A tryptophan on one of the target's helices lies amid a patch of nonpolar side chains edged by arginines and acidic residues. The target is a DDE superfamily endonuclease from Actinomycetes, possibly just one domain of it, and its partner is a 90-residue minibinder.

Target sequence: MLAVDVSPWLRPDAPTSADRLFCHVHGRTKDQSQLIPGWPYSFVAALEPGRTSWTAVLDAVRLGPTDDATAVTADQLREVVGRLITAGHWRDGDPTILIVMDAGCDVTRLAFVLADLPVEVLGRIRSDRVLRLAKPPRQPGTNGRPPKHGPEFALDRPATWPEPQHTTITNTSRYGQATAASWDRLHPRLTHRTCWLDHPGELPIIEGTLIRLQVDHLPDDRDPKPVWLWTSAINATAADIDRAWQAFLRRFDLDHTFRLFKQTLGWTRPKIRTPQAADRWTWLIITVHT

Starting binder: SLESLLRALERLMKEIEKGEKNLPEKIKKFLKKLSEYFSDDSYYAFFWQFFYQRIMDKKNLFEDFDYEDLKYFLKLLKKKIKKRLEREKR

Predicted starting complex, target first:
């Protein structure tokens, strides 16, 4: 299982440092979120199977002011997965490689871009998103073109939600009771804008499964608001859904690694002037962690 | 052996305190020996391939680091090697 997340090297007091971005620094509530100058790093890590919280950091790339963060992440993942296959860590007949991410990445775009690889993506999506249900079956005797999209599914409007296909309740050791509801074959309504502006021909229908997850509590007194997840898997069973949200919660192991980097290893301690030197230092810290 | 790597690291740290020349090259040589020690472990072999591609072959690997940064890095690395050596001795 791979995890992707961003951790910033904050540089508020280094006005001569090149290529800084404003980084989101989240508090325990959304009112504590700040924008601070720094160097955001996109990390790719392997999460150890089983009960260990150990993470293997496989890549770190700085996000520059002109970068498309989702495109950078796609390039990282393609290189990491390609090297894993070449090294014999994945072979034909093995299960697909699960990749988990937070809302900072466009998970549906990643599903499309990485569709040629033996991967499944699973990511958090923002609660203000509107997805579309699958178009209805063609009705006998109707004329004209059938619609390309079904009804809206607005994550913030429960009146738009059909009956979930699966609902599960699981008692967890770390998070209390977990309740998961799932809806199959949802997709974004794409337009010829932004990253899709130059897409040739018809825009794709990128189908996946939507999951609403509610847990009793989260680590570090975080607010256990409902979390919306989207996965590129379709026709998922209740067991597949339970594996998916449990895999997403393993992403907190990467947050622990980022705290270790900053607090124990002093990742962001040096007053390094150039972004290129910061890249080299980041890899030296990864070397110590390894 | 891990003990010989620790001794080599301790010698390198003493050279830094004395202000020896060619410290970047000596640190690169040590990191190469470290990677060879772990070459049979599939995760470490995979990691070092990325490490070499990303940074080790660059001419200016340690450019813009001062002595305190290099000492700090080597101190962290020494602590890590000692901790692993203790686990292997049990």
């Amino acid at each position: 299982m791979l995890a992707v997340d961003v951790s910033p090297w904050l540089r508020p007091d280094a006005p001569t440092s090149a290529d800084r971005l404003f980084c989101h620094v989240h508090g325990r509530t959304k009112d504590q979120s700040q924008l601070i100058p720094g160097w955001p790093y996109s990390f790719v890590a392997a999460l150890e199977p089983g009960r260990t919280s150990w993470t293997a950091v496989l890549d770190a790339v700085r996000l520059g002011p002109t970068d498309d963060a989702t495109a950078v992440t796609a390039d990282q993942l393609r290189e990491v997965v390609g090297r894993l296959i070449t090294a014999g860590h994945w072979r034909d007949g093995d299960p697909t490689i699960l990749i988990v991410m937070d809302a900072g990445c466009d998970v549906t775009r990643l599903a499309f871009v990485l569709a040629d690889l033996p991967v499944e993506v699973l990511g958090r999506i923002r609660s203000d998103r509107v997805l579309r249900l699958a178009k209805p079956p063609r009705q006998p005797g109707t004329n004209g073109r059938p619609p390309k999209h079904g009804p809206e599914f607005a994550l913030d409007r429960p009146a738009t939600w059909p009956e979930p296909q699966h609902t599960t309740i699981t008692n967890t050791s770390r998070y209390g009771q977990a309740t998961a509801a799932s809806w199959d074959r949802l997709h974004p309504r794409l337009t010829h804008r932004t990253c899709w502006l130059d897409h040739p021909g018809e825009l794709p229908i990128i189908e996946g499964t939507l999951i609403r997850l509610q847990v009793d509590h989260l680590p570090d007194d975080r607010d256990p608001k409902p979390v919306w997840l989207w996965t590129s898997a379709i026709n998922a069973t209740a067991a597949d859904i339970d594996r998916a949200w449990q895999a997403f919660l393993r992403r907190f192991d990467l947050d622990h690694t980022f705290r270790l980097f900053k607090q124990t290893l002093g990742w962001t301690r040096p007053k390094i002037r150039t972004p290129q030197a910061a890249d080299r230092w980041t890899w030296l810290i990864i070397t110590v962690h390894t | 052996s891990l003990e010989s790597l620790l001794r080599a690291l301790e010698r390198l740290m003493k050279e830094i305190e004395k202000g020896e020349k060619n410290l970047p090259e000596k640190i690169k040589k040590f990191l190469k020996k470290l990677s060879e020690y772990f070459s049979d472990d599939s995760y470490y072999a995979f990691f070092w391939q990325f490490f070499y591609q990303r940074i080790m072959d660059k001419k200016n690997l340690f450019e813009d680091f001062d002595y305190e940064d290099l000492k700090y890095f080597l101190k962290l690395l020494k602590k890590k090697i000692k901790k692993r050596l203790e686990r292997e001795k049990r």

Every structure and ranking here comes from computation, with no affinity measured. Each design makes swaps in the incumbent, the best binder so far, and is compared with it.

## Positions 44 and 47

What follows from changing tyrosine 44 to phenylalanine and phenylalanine 47 to methionine? Tyr44 hydrogen-bonds to the backbone of target Thr290, while Phe47 lies against the target's Trp283, Ile286, Thr287 and Thr290.

The design ranks about level, and the incumbent stays. Phe44 still touches Thr290 without the bond, and Met47 shifts to target Val57 and Leu58. Its flexible nonpolar chain may make up for the lost ring.

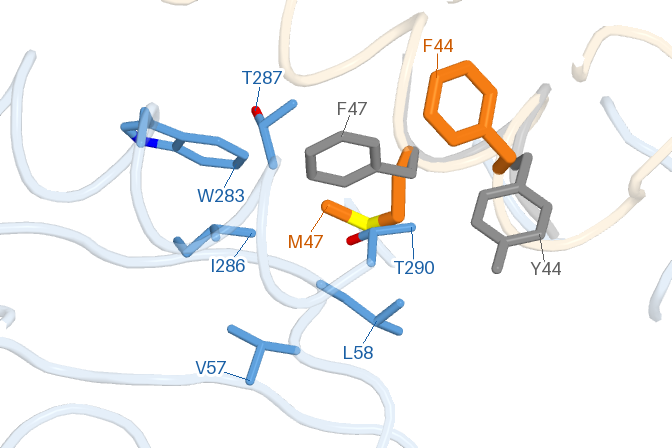
Tyrosine 44 to phenylalanine and phenylalanine 47 to methionine near target Val57, Leu58, Trp283 and Thr290, with old side chains gray, new ones orange and the target blue. In every panel, a dashed line is a polar contact in that particular model; only those that persist from model to model count as bonds in the text.

## Positions 49 and 62

How do glutamine 49 to arginine and phenylalanine 62 to leucine fare? Gln49 grazes target Arg83, and Phe62 rests on target Leu284.

The modelled interaction is essentially unchanged, so neither swap is kept. Arg49 finds no lasting partner, while Leu62 still reaches Leu284, suggesting that this contact needs no aromatic ring.

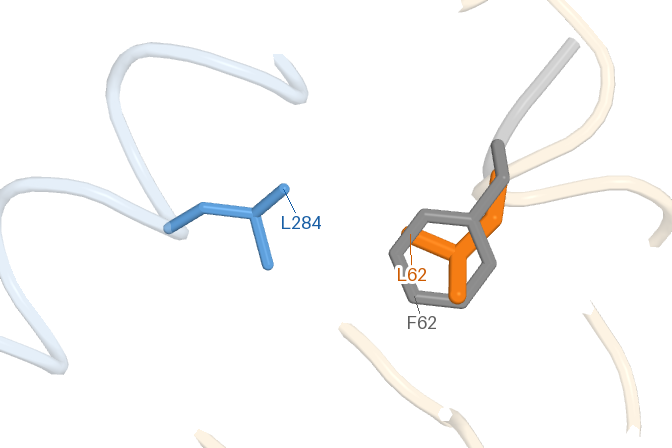
Phenylalanine 62 to leucine beside target Leu284.

## Position 46

What does phenylalanine 46 to isoleucine do? The ring sits against the target's Leu58, Arg83 and Leu84.

This design ranks better and becomes the incumbent. Ile46 keeps those neighbours and adds target Ala87, while the binder's Ser42 and Tyr43 gain contacts nearby. A compact branched side chain probably lets this end of the helix settle more snugly.

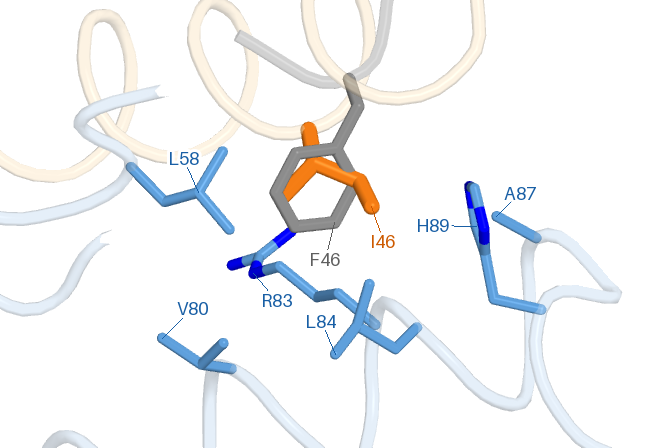
Phenylalanine 46 to isoleucine among target Leu58, Arg83, Leu84 and Ala87.

## Positions 53 and 55

What about glutamine 53 to histidine with isoleucine 55 to glutamine? Gln53 hydrogen-bonds to target Glu79 and Arg83, and Ile55 leans on target Arg280 and Trp283.

The design ranks far worse and is dropped. Its placement on the target is too uncertain to read contacts from. Histidine may miss the hydrogen bonds, or polar glutamine may suit the tryptophan poorly.

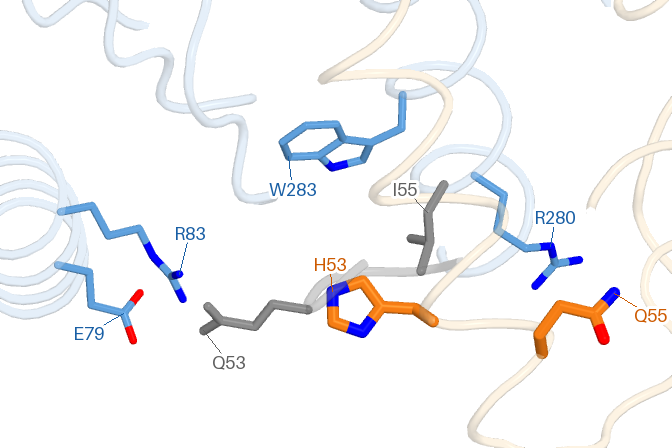
Glutamine 53 to histidine and isoleucine 55 to glutamine, overlaid on the earlier pose, with target Glu79, Arg83, Arg280 and Trp283.

## Position 61

Does leucine 61 to tyrosine matter? This loop residue touches target Arg280 and hydrogen-bonds to it through its own backbone.

The ranking hardly moves, and leucine stays. Tyr61 preserves both interactions, as makes sense for a bond that does not use the side chain.

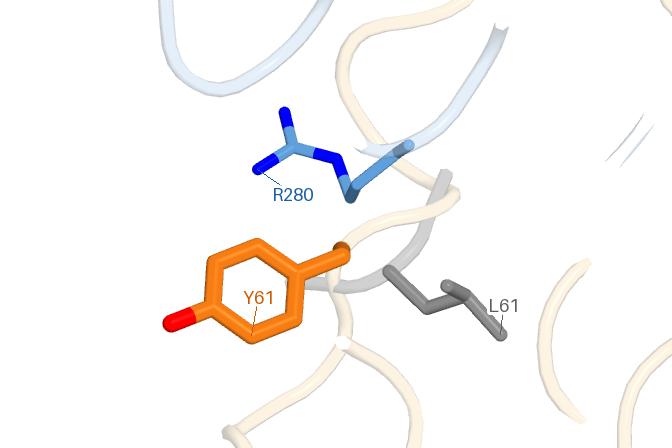
Leucine 61 to tyrosine beside target Arg280.

## Positions 43 and 64

What comes of tyrosine 43 to aspartate and aspartate 64 to glycine? Tyr43 covers the target's Ala46, Ala56, Leu58, Leu84 and His89. Asp64 forms a salt bridge with target Arg280, hydrogen-bonds to Thr274 and touches Ala277.

The modelled interaction gets weaker, so the incumbent remains. Asp43 abandons the ring's packing and puts a negative charge near target Glu48, while Gly64 only brushes Ala277. Either could be responsible.

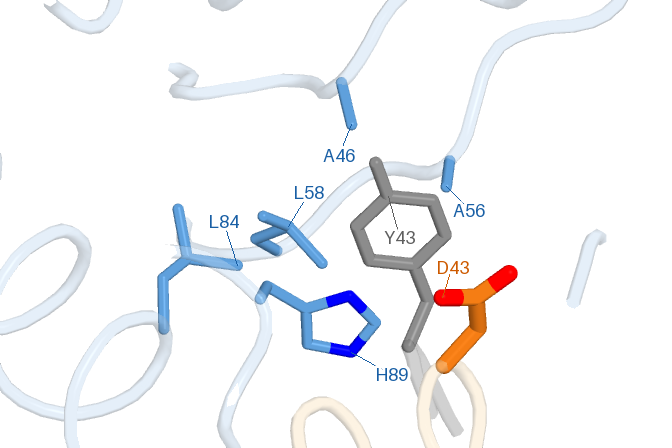
Tyrosine 43 to aspartate near target Ala46, Ala56, Leu58, Leu84 and His89.

## Positions 57 and 84

How does the binder respond to aspartate 57 to lysine and arginine 84 to glutamine? Neither original residue is in regular contact with the target.

The pair is predicted to stabilize the complex, and both swaps carry forward. The new residues also stay clear of the target. Elsewhere, binder Tyr43 gains target Glu48 and binder Asp64 loses some contacts, which leaves the improvement unexplained.

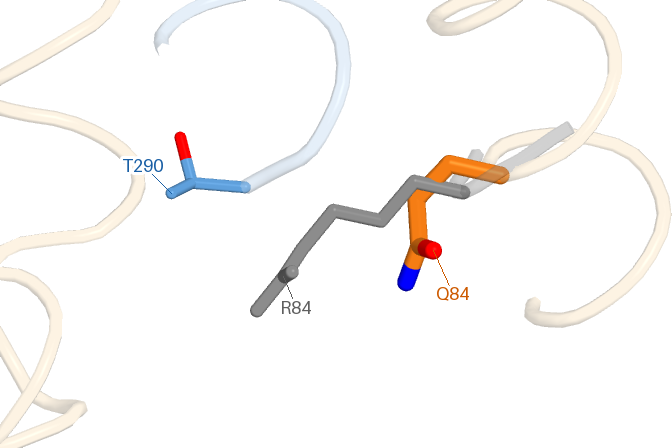
Arginine 84 to glutamine, shown with target Thr290.

## Positions 43 and 47

Where do tyrosine 43 to glutamate and phenylalanine 47 to alanine lead? Tyr43 spans the target patch from Ala46 and Glu48 to His89, and Phe47 fits against target Trp283, Ile286, Thr287 and Thr290.

The modelled interaction gets much weaker, and both are discarded. Glu43 sits near the like-charged Glu48, and Ala47 scarcely reaches the target. Repulsion and lost packing probably combine. The earlier methionine at 47 at least retained nonpolar bulk.

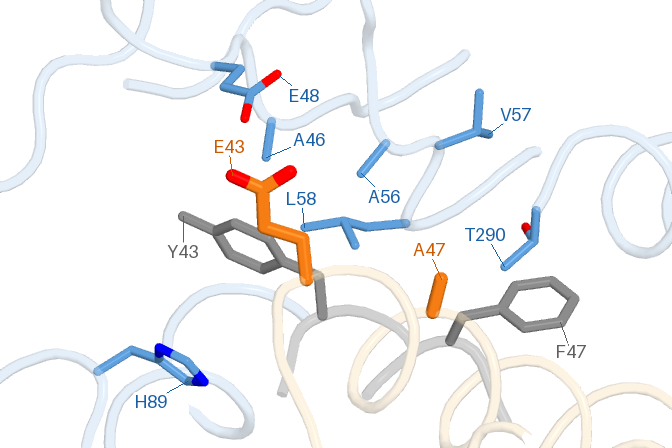
Tyrosine 43 to glutamate and phenylalanine 47 to alanine near target Glu48, Val57, Leu58 and Thr290.

## Positions 50 and 51

What happens with phenylalanine 50 to asparagine and phenylalanine 51 to leucine? Both rings touch target Trp283. Phe50 also meets the target's Asp59, Glu79, Val80 and Arg83, and Phe51 its Thr287.

This design ranks worse and is set aside. Asn50 hydrogen-bonds to target Arg83 and the backbone of target Leu58, but both residues now pack only against Trp283. The new bonds apparently fail to repay the lost surface.

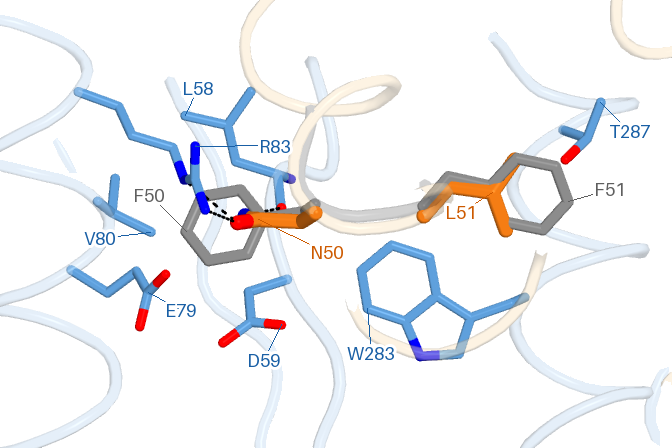
Phenylalanine 50 to asparagine and phenylalanine 51 to leucine around target Leu58, Arg83, Trp283 and Thr287.

## Positions 43 and 80

What is the effect of tyrosine 43 to lysine with lysine 80 to leucine? Tyr43 occupies its patch beside target Glu48, while Lys80 touches target Val288 and hydrogen-bonds to the backbone of His289.

The swaps are predicted to destabilize the complex greatly and are not kept. Lys43 forms a salt bridge with Glu48 but loses the ring's other contacts. Leu80 keeps Val288 without the hydrogen bond. Charge pairing seems too little to offset these losses.

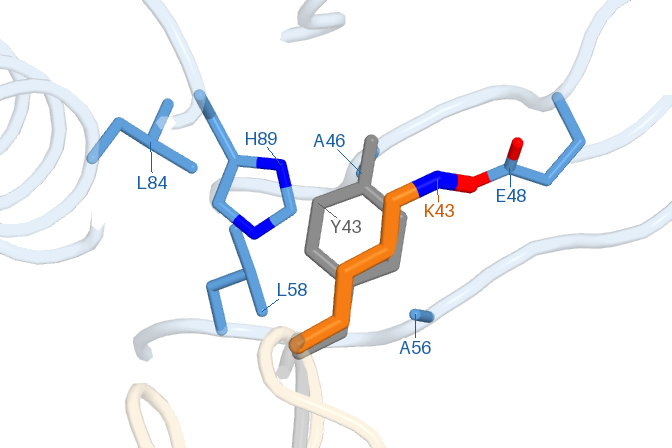
Tyrosine 43 to lysine near target Ala46, Glu48, Ala56, Leu84 and His89.

## Positions 61 and 64

How do leucine 61 to asparagine and aspartate 64 to arginine compare with the incumbent? Both original residues engage target Arg280, Leu61 by packing and a backbone bond, Asp64 by a salt bridge.

The design ranks much worse, with no reliable binding pose, and is dropped. Repulsion between the new arginine and Arg280 is plausible, though Asn61 may contribute.

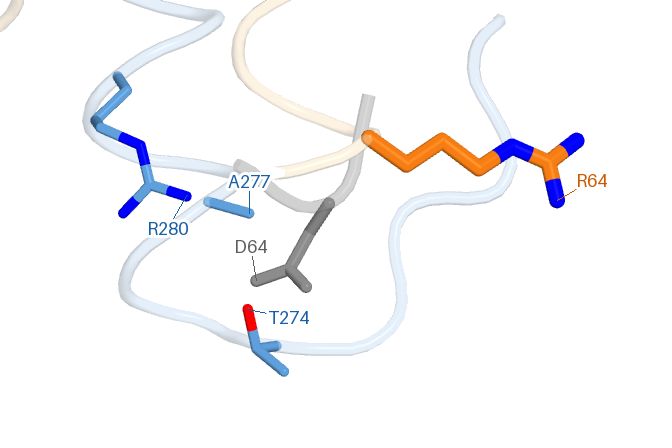
Aspartate 64 to arginine, overlaid on the earlier pose, with target Thr274, Ala277 and Arg280.

## Positions 43 and 63

What results from tyrosine 43 to phenylalanine and glutamate 63 to leucine? Tyr43 touches target Glu48 and the neighbouring nonpolar patch, and the backbone of Glu63 bonds to target Arg280.

The modelled interaction weakens, leaving the incumbent in place. Phe43 keeps most of the packing but loses Glu48. Leu63 retains the backbone bond, though binder Asp64 loses its salt bridge. The missing hydroxyl may matter, as may the loop's reduced negative charge.

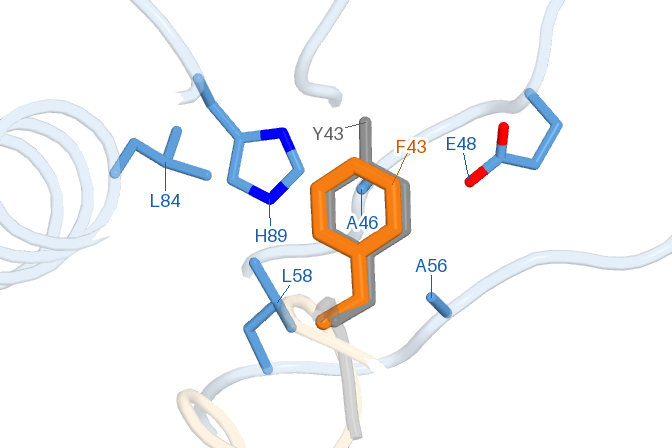
Tyrosine 43 to phenylalanine among target Ala46, Glu48, Ala56, Leu84 and His89.

## Positions 58 and 73

What do lysine 58 to tyrosine and phenylalanine 73 to tryptophan bring? Lys58 has no consistent target partner, and Phe73 lies on the target's Trp281, Leu284 and Val288.

The design ranks far better and takes over as incumbent. Tyr58 packs against target Gln276 and Arg280. Trp73 gives up Val288 but keeps its other neighbours, adding hydrogen bonds to target Thr287 and the Leu284 backbone. Added aromatic surface and the indole's hydrogen-bond donor may both help, even though binder Asp64 loses its salt bridge.

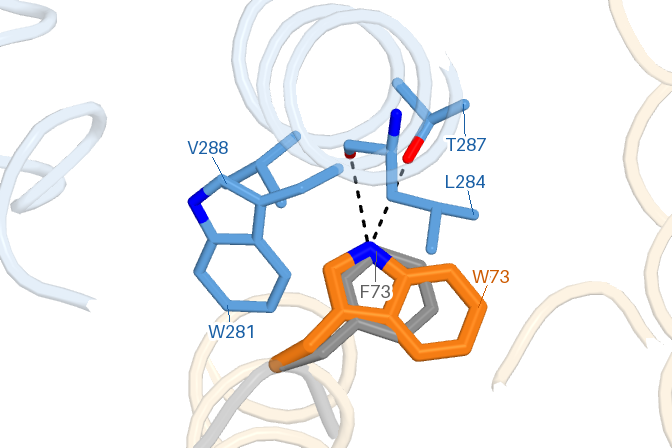
Phenylalanine 73 to tryptophan against target Trp281, Leu284, Thr287 and Val288.

## Positions 42 and 49

How about serine 42 to leucine and glutamine 49 to aspartate? In the incumbent, Ser42 hydrogen-bonds to target His89 and Gln49 to target Arg83.

The pair is predicted to destabilize the complex and is left behind. Leu42 touches His89 without bonding, while Asp49 makes a salt bridge with Arg83. Perhaps that bridge is worth less than the serine's hydrogen bond.

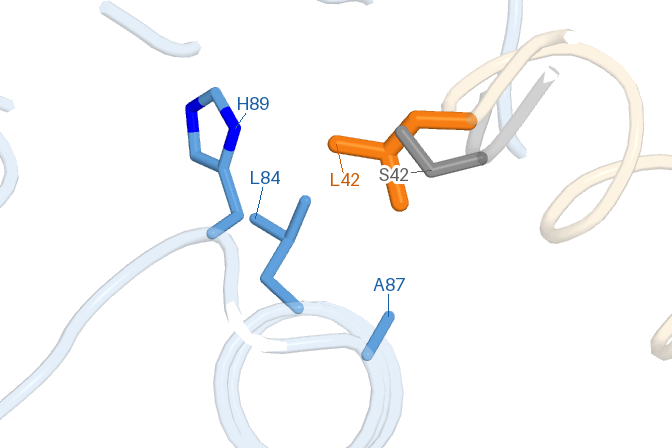
Serine 42 to leucine near target Leu84, Ala87 and His89.

## Position 65

What does a hydroxyl do in phenylalanine 65 to tyrosine? Phe65 nestles among the target's Ile272, Ala277, Arg280, Trp281 and Leu284.

The design ranks worse, so phenylalanine stays. Tyr65 hydrogen-bonds to the backbone of Ala277 and Trp281 but loses Leu284. Burying the hydroxyl probably costs more than these bonds return.

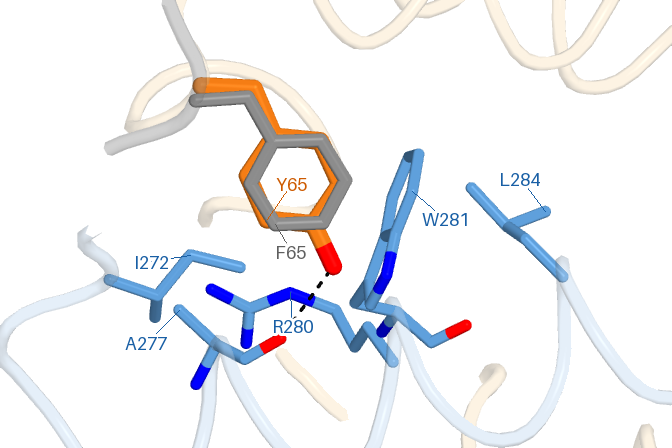
Phenylalanine 65 to tyrosine among target Ile272, Ala277, Arg280, Trp281 and Leu284.

## Position 54

What changes with arginine 54 to asparagine? Arg54 forms salt bridges with target Asp59 and Glu79 and touches target Val61 and Trp283.

The modelled interaction gets weaker, and the swap is declined. Asn54 holds only Trp283, presumably being too short and lacking the charge to engage the acidic pair.

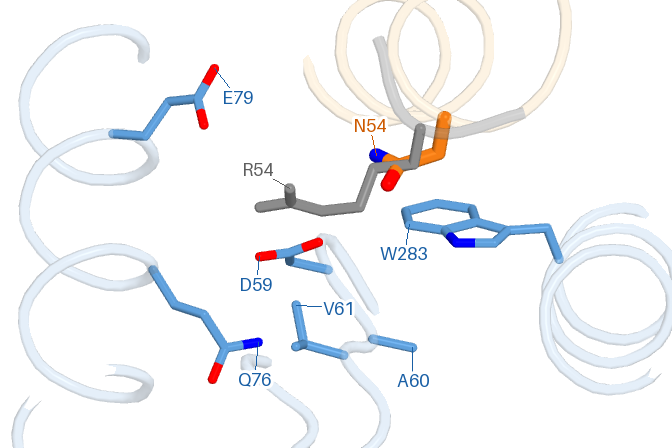
Arginine 54 to asparagine near target Asp59, Val61, Glu79 and Trp283.

## The overall best

The best design carries Ile46, Lys57, Tyr58, Trp73 and Gln84. It ranks far better than the start, and its interface is predicted with confidence.

Final binder: SLESLLRALERLMKEIEKGEKNLPEKIKKFLKKLSEYFSDDSYYAIFWQFFYQRIMKYKNLFEDFDYEDLKYWLKLLKKKIKKQLEREKR

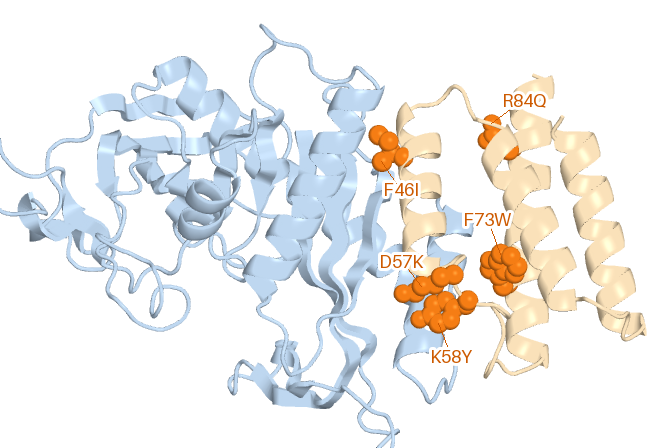
The final complex, with the target pale blue, the binder pale orange and side chains that differ from the start as orange spheres.

## What the target wants

The predictions favor broad nonpolar cover of target Trp283 and its neighbours, supplied by the binder's Phe47, Phe50, Phe51 and Ile55. Single swaps support isoleucine over phenylalanine at binder position 46, phenylalanine over tyrosine at 65, and a long, positive arginine at 54 facing target Asp59 and Glu79.

Paired swaps, which give less certain evidence, favor tyrosine at binder positions 43 and 58, tryptophan at 73, and the hydrogen-bonding Ser42, Gln53 and Lys80. Positions 61 and 62 accept some other largely nonpolar side chains. The predictions argue against charged residues at 43, shrinking the central rings to small or polar residues, and arginine at 64 beside target Arg280. A new hydrogen bond or salt bridge is no guarantee of stronger predicted binding, especially when it costs packing.